The target was bL21, a protein of the large subunit of the bacterial ribosome, with the sequence: MYAVIKTGGKQYRVQEGDILKIEELTAEVGSKVDFSEVLMLADGDKVTCGSPFLAKTSVQAEVVAHGRHKKIKIIKFRRRKHHMKQMGHRQNFTQIKITAINK

The starting design was a 79-residue minibinder: GFEEEVRLVRRLMEKTFRKYGLPPNFIYDFVADVAEATMEARSDSEALADYFIIFTEFGLSNETAAKVALDLLRELNAQ

Predicted complex (target, then binder):
């Protein structure tokens, strides 16, 4: 089961156990965070979407680290507008581990 | 390969966009991203989530993005 969350103005595909870098949060390393802005759940071929957010749905995570993006890796294949935007801008990030998707 | 996947995805995106009355002329801006998501997905739910993100970033409403993503997945699985 996957969810799409919105945080820091960006969307992320997440599954329980995933470790990912997101837009920086102020929470300390080791603290637990909840994401209530859940746009969508996908479970097999079943999709539930919010208007704009799903009620009674949250994604729990733990803060693993904070950092700053290194130089963008050059990809030999075509990049879309979203990757080009990332290449021109270095951002601070928070690394999180997804601990639960509560529906 | 990838080029063949892009052709297939483009055709199926054109079909599904037409079904929902969506303009097809912007498909070229993100068909490669959809094809990459299709080839890399390890499950239907992973693909659906990625399609949803791509389509909502394109500007589709959550509801329309979900419907188009699901129809696209079904078309791809029928190949």
């Amino acid at each position: 089961m996957y969810a799409v969350i919105k945080t820091g103005g960006k969307q992320y595909r997440v599954q329980e156990g995933d470790i990912l870098k997101i837009e920086e949060l102020t929470a300390e390393v080791g603290s637990k965070v909840d994401f209530s802005e859940v746009l969508m759940l996908a479970d097999g071929d079943k999709v539930t979407c919010g208007s704009p957010f799903l009620a009674k749905t949250s994604v729990q995570a733990e803060v693993v680290a904070h950092g700053r993006h290194k130089k963008i890796k050059i990809i030999k294949f075509r990049r879309r507008k979203h990757h080009m935007k990332q290449m021109g801008h270095r951002q601070n990030f928070t690394q999180i581990k997804i601990t639960a998707i509560n529906k | 390969g990838f080029e063949e996947e892009v052709r297939l995805v483009r055709r199926l995106m054109e079909k599904t966009f037409r079904k929902y009355g969506l303009p097809p002329n912007f498909i070229y801006d993100f068909v490669a991203d959809v094809a990459e998501a299709t080839m890399e997905a390890r499950s239907d739910s992973e693909a659906l989530a990625d399609y949803f993100i791509i389509f909502t970033e394109f500007g589709l409403s959550n509801e329309t993005a979900a419907k188009v993503a699901l129809d696209l997945l079904r078309e791809l699985n029928a190949q």

The site comprised target strand residues Y2, V4, Q11 to R13, L39, M40, A42, D43, K46, V47 and C49, with M1, G44, D45 and G50 to P52 in loops. It offered nonpolar side chains, charged groups and exposed backbone, which the binder met with helices 3 and 4. All structures and binding effects described here were inferred by computation, and none was observed experimentally. Each variant was built on the best design so far, called the working design, and compared with it.

The first edit, P23S, replaced a binder loop proline that had no steady contact with the target. The ranking was essentially unchanged, and the edit was not kept. Serine made no steady contact either, suggesting some tolerance in this loop.

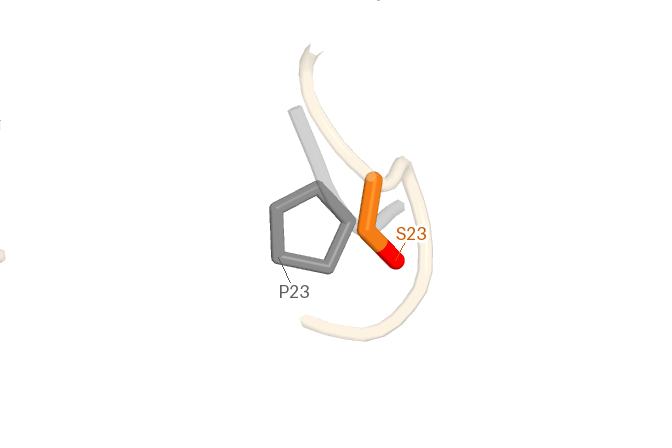
P23S is shown with no target residue near enough to draw; in the close-ups, old side chains are gray, new ones orange and target residues blue. Here and below, any dashes link polar atoms that lie close in one sampled model; the description keeps to bonds found in a majority of the models.

D33S, L70K and A78S came next. Of the original residues, only L70 reached the target, grazing its D45. This variant ranked about level with the working design and was set aside. Both serines stayed clear of the interface, while K70 lay against target V47, presumably through the hydrocarbon part of its side chain, for no net predicted benefit.

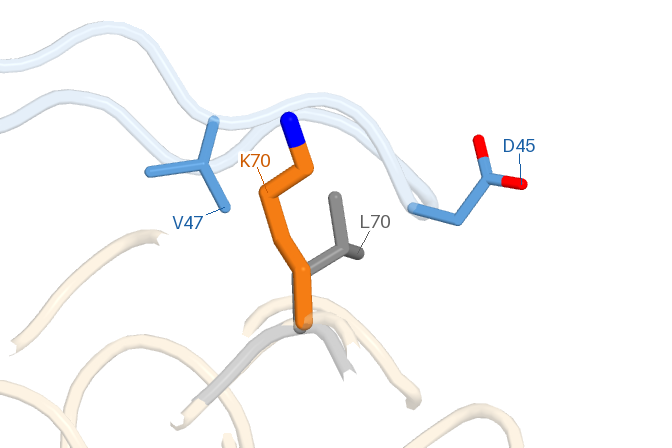
L70K is shown with target D45 and V47.

Another variant combined F30Y, away from the interface, with A49L and F52E in helix 3. A49 had rested against target R13, and F52 against target V4, L39 and M40. The predicted loss was large, and no reliable binding pose emerged. A carboxylate would be costly to bury in that nonpolar patch, and leucine may have crowded R13, but the effects could not be separated.

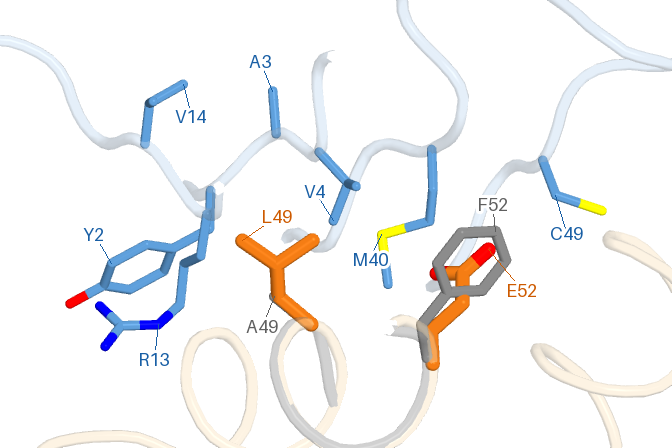
F52E and A49L are laid onto the earlier pose, near target V4, R13, M40 and C49.

R42M, E46Q and N62E altered three polar residues. R42 had brushed target Y2; E46 had hydrogen-bonded to Y2 and formed a salt bridge with target R13; N62 had touched target C49 and hydrogen-bonded to the backbone of G50 and P52. Predicted binding hardly moved, so the starting design stayed. M42 made no steady contact, Q46 retained the bond to Y2 without the salt bridge, and E62 only skimmed the target. The lost interactions may have been dispensable, or offset by new contact between binder F52 and target C49.

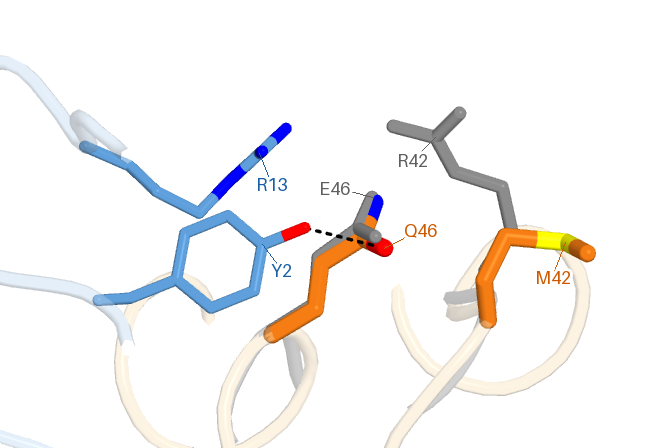
E46Q and R42M are shown with target Y2 and R13.

F30V and F58G removed two aromatic rings with no steady target contact, while N62L replaced the asparagine bonded to the target's G50 to P52 loop. The variant ranked higher and became the working design. L62 gave up the hydrogen bonds and lay against target P52, and binder F52 extended to target C49. Nonpolar packing may have helped, although the two edits outside the interface could equally have mattered by adjusting the binder's fold.

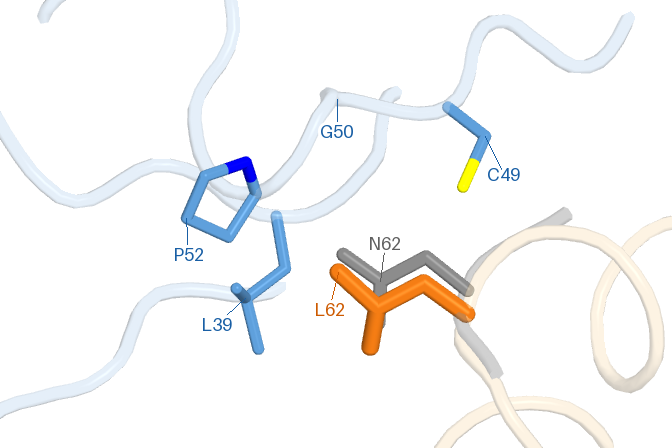
N62L is shown with target L39, C49, G50 and P52.

D50I, I53D and A66M were then introduced together. D50 had formed a salt bridge with target R13, I53 had nestled among target V4, Q11, Y12 and R13, and A66 had touched target C49. These edits were predicted to diminish binding sharply and were discarded. No dependable pose was found. Removing a charge partner from R13 while placing a charge where isoleucine had packed was a plausible cause, as was the bulk of methionine.

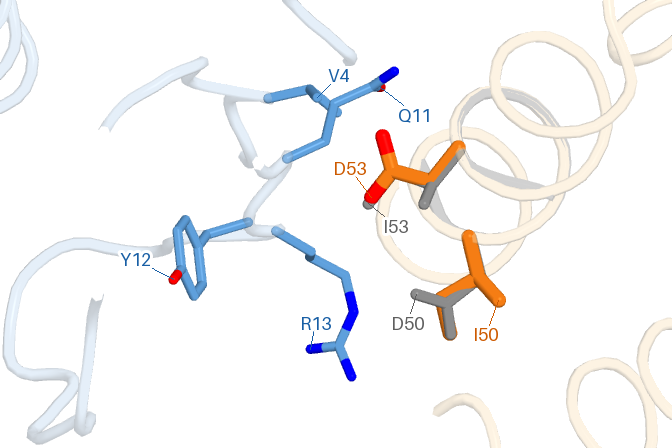
I53D and D50I are laid onto the earlier pose, with target V4, Q11, Y12 and R13.

A66M appeared again with R42Q and A49K. Binder R42 had sat near the like charge of target R13, A49 against that same arginine, and A66 against target C49. The variant ranked far lower, and its position on the target was uncertain. Any relief from removing R42 may have been outweighed by putting a long, positive lysine beside R13, though A66M remained a suspect too.

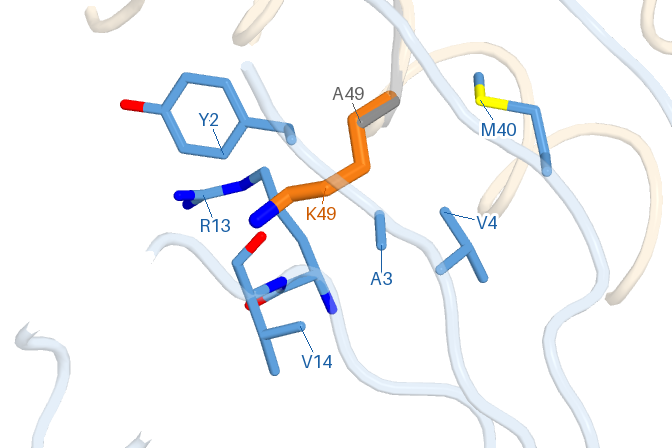
A49K is laid onto the earlier pose, near target Y2, V4, R13 and M40.

L48A, L62F and L70I changed three leucines. L48 had lain against target D45 and V47, L62 against P52, and L70 loosely near D45 and V47. A large predicted loss followed. F62 reached target L39 as well as P52, and I70 settled on V47, but A48 made only glancing contacts, and binder S45 no longer packed against target D43 and G44. Shortening residue 48 may have removed support for this end of helix 3.

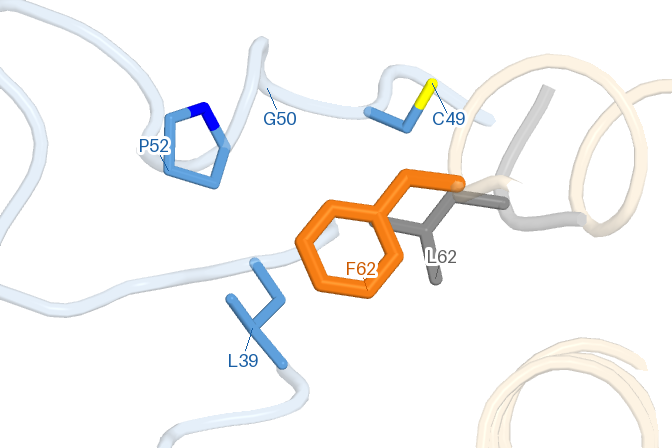
L62F is shown with target L39, C49, G50 and P52.

S45D, L48R and L70E brought charges to the same region. Binder S45 had fitted against target A42, D43 and G44, with a hydrogen bond between its backbone and that of G44; the leucines had faced target D45 and V47. Predicted binding was greatly diminished. The pose shifted, leaving the new aspartate on target Y2, R48 scarcely in contact and E70 without a steady partner. Repulsion from target D43 and D45, together with lost nonpolar packing, could account for the move.

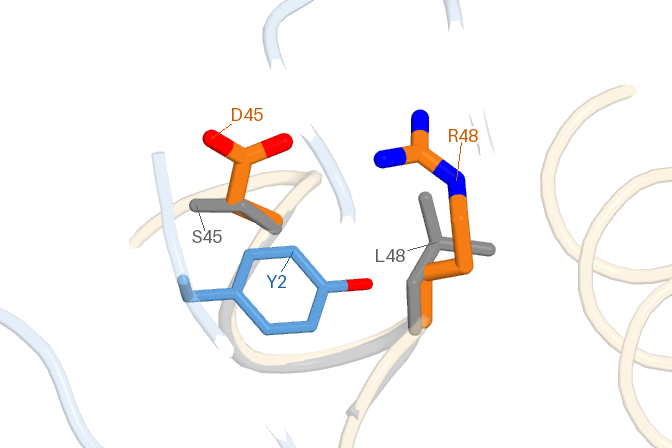
S45D and L48R are shown with target Y2, the old binder laid onto the new pose.

The next variant carried F52I, T56N and L62F. F52 had spanned target V4, L39, M40 and C49, T56 had hydrogen-bonded to target Q11, and L62 had touched target P52. It ranked far below the working design, with no trustworthy pose. Isoleucine is nonpolar but probably could not cover the same surface as a phenyl ring, although either accompanying edit might have contributed.

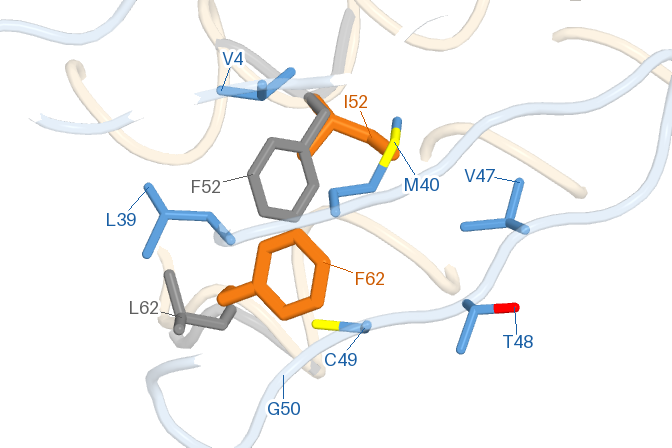
L62F and F52I are laid onto the earlier pose, near target V4, L39, M40 and C49.

S45N was tested alone, replacing the serine beside target A42, D43 and G44. This modest enlargement produced a large predicted loss. Asparagine touched target Y2, A42 and G44 and bonded to the G44 backbone, but the backbone-to-backbone bond disappeared, as did contact between binder L48 and target D45. The longer side chain appeared to prevent a close approach.

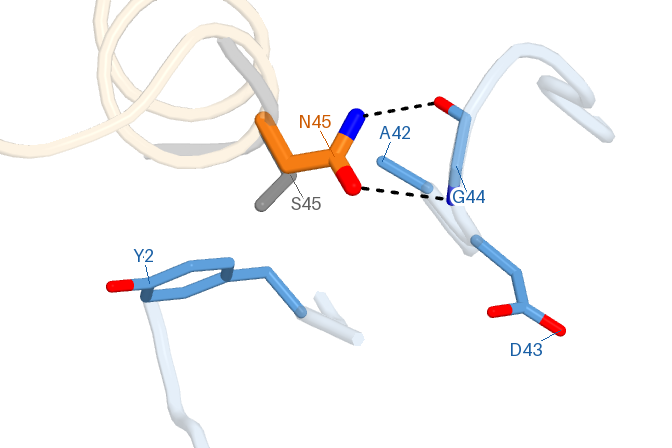
S45N is shown with target Y2, A42, D43 and G44, the old binder laid onto the new pose.

L62Q, also a single edit, replaced the leucine resting on target P52. It was predicted to boost binding and was carried forward. Glutamine packed against target L39 and P52 and restored hydrogen bonds to the backbone of G50 and P52. Its methylene groups and terminal amide seemed to combine the packing of leucine with the bonding of the original asparagine.

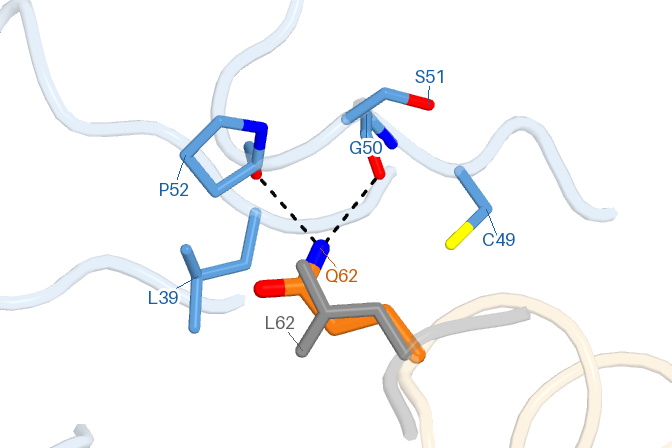
L62Q is shown with target L39 and C49 to P52.

D50K, F52M and E63D changed, respectively, the salt-bridge partner of target R13, the ring on the target's nonpolar patch, and a residue just reaching target C49. The predicted loss was severe, and the binder could not be placed with confidence. Charge reversal beside R13 and replacement of a flat ring with a flexible chain were both credible causes.

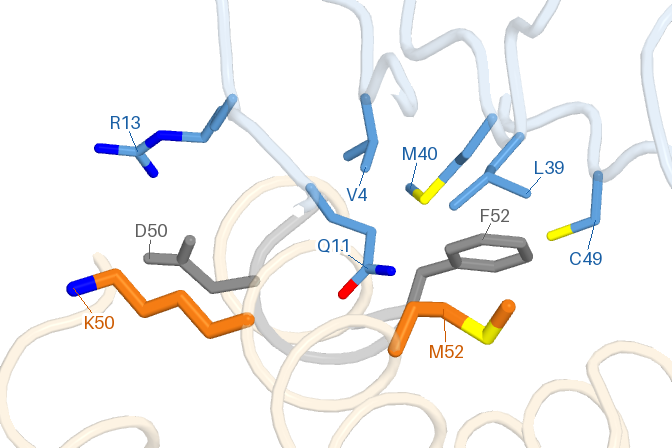
F52M and D50K are shown with target V4, Q11, R13, L39, M40 and C49.

E57P replaced a helix 3 glutamate that only lightly touched target Q11. The variant ranked much lower. Proline touched Q11 just as lightly, and the contacts did not explain the result. Lacking an amide hydrogen, proline may have destabilized the helix that carried most of the interface.

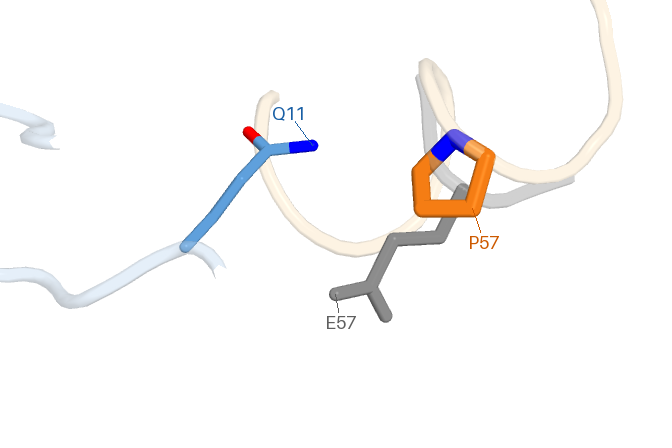
E57P is shown with target Q11.

S45Y put an aromatic ring in place of the serine bonded to target G44. Binding was predicted to diminish greatly. Tyrosine touched target Y2 and G44, but the backbone bond was gone and binder L48 lost its hold on target D45 and V47. As with asparagine, added bulk seemed to disturb neighbouring contacts.

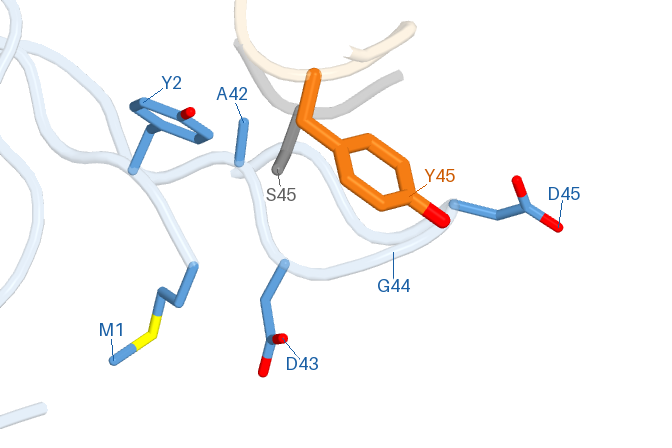
S45Y is shown with target M1, Y2 and A42 to D45.

P24F and Y51W, at positions without steady target contact, were combined with E46H, which replaced the glutamate bonded to target Y2 and R13. The result was a predicted gain, and this became the working design. H46 packed against both residues and hydrogen-bonded to R13, giving up the salt bridge and the bond to Y2. Binder S45 gained contact with target Y2, and binder L73 with target D45. An imidazole may sit well between tyrosine and arginine, but F24 and W51, though still off the interface, could have helped indirectly.

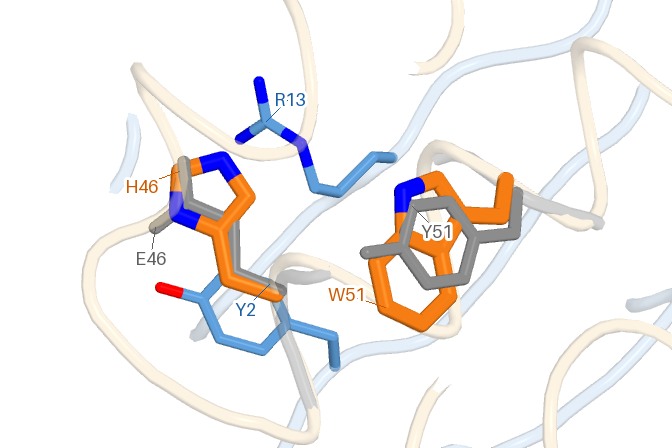
E46H and Y51W are shown with target Y2 and R13.

S45H replaced the serine, which now touched target Y2, A42, D43 and G44. This variant ranked far lower. Histidine kept those neighbours and bonded to the G44 backbone, yet the backbone-to-backbone bond was lost. Binder L48 and L73 parted from target D45, and binder A66 from target C49, again suggesting too little room at position 45.

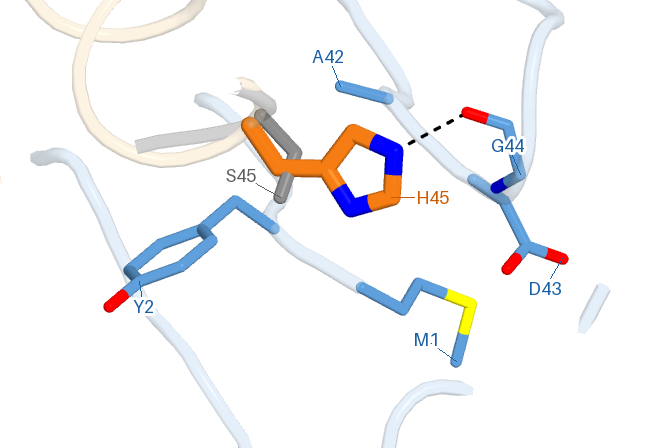
S45H is shown with target M1, Y2, A42, D43 and G44.

L48A, D50N and A66L altered residues that had touched target D45 and V47, R13, and C49, respectively. Together they gave a large predicted loss. L66 spread over target V47, T48 and C49, and N50 hydrogen-bonded to R13 without a salt bridge. A48 only grazed target M40, while binder S45 lost its backbone-to-backbone bond with G44. Loosening around S45 had also accompanied the earlier L48A, implicating that edit without isolating it.

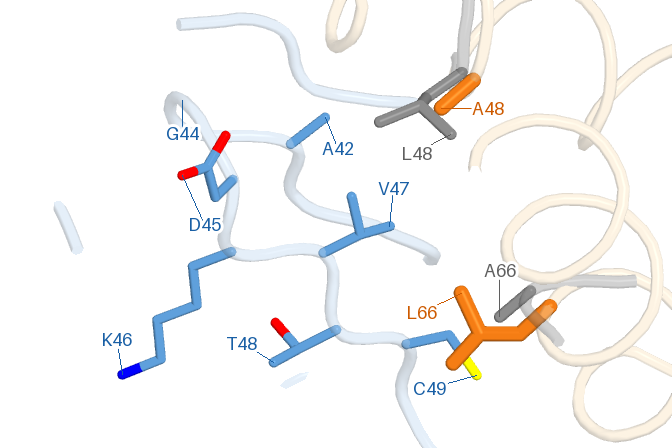
L48A and A66L are shown with target A42 and G44 to C49.

The best design overall carried P24F, F30V, E46H, Y51W, F58G and N62Q, the last reached by way of leucine. It ranked far higher than the starting design and had a confidently predicted interface. Its sequence was: GFEEEVRLVRRLMEKTFRKYGLPFNFIYDVVADVAEATMEARSDSHALADWFIIFTEGGLSQETAAKVALDLLRELNAQ

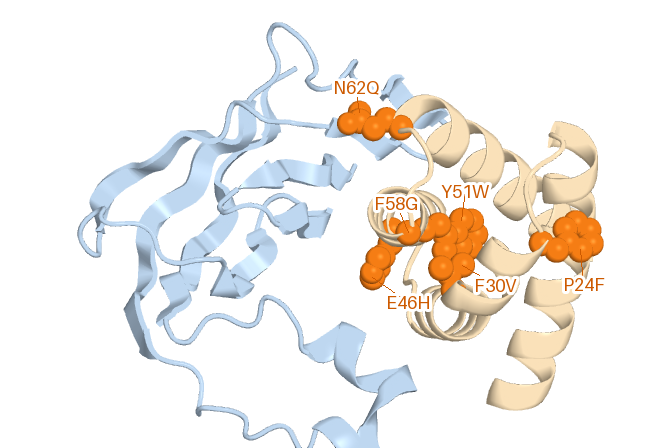
The final complex is shown with the target in pale blue, the binder in pale orange and side chains that differ from the start as orange spheres.

The predictions favored a binder with an unbroken helix 3 seated close to the target. The clearest evidence, from single edits, supported a small serine at binder position 45, allowing a backbone bond to target G44, and glutamine over leucine at 62, where it packed against the target and bonded to its loop backbone.

Combined edits gave less direct support for nonpolar residues at binder positions 48, 52 and 53: leucine against target V47, phenylalanine across V4, L39, M40 and C49, and isoleucine beside V4 and Y12. Around target R13, the favored binder had histidine at 46, a small alanine at 49 and a negative aspartate at 50. It also retained T56 to bond with target Q11 and a compact A66 against target C49. The predictions argued against enlarging position 45 or placing proline at 57 and, more tentatively, against shrinking L48, burying charge at 52 or 53, or bringing lysine close to target R13.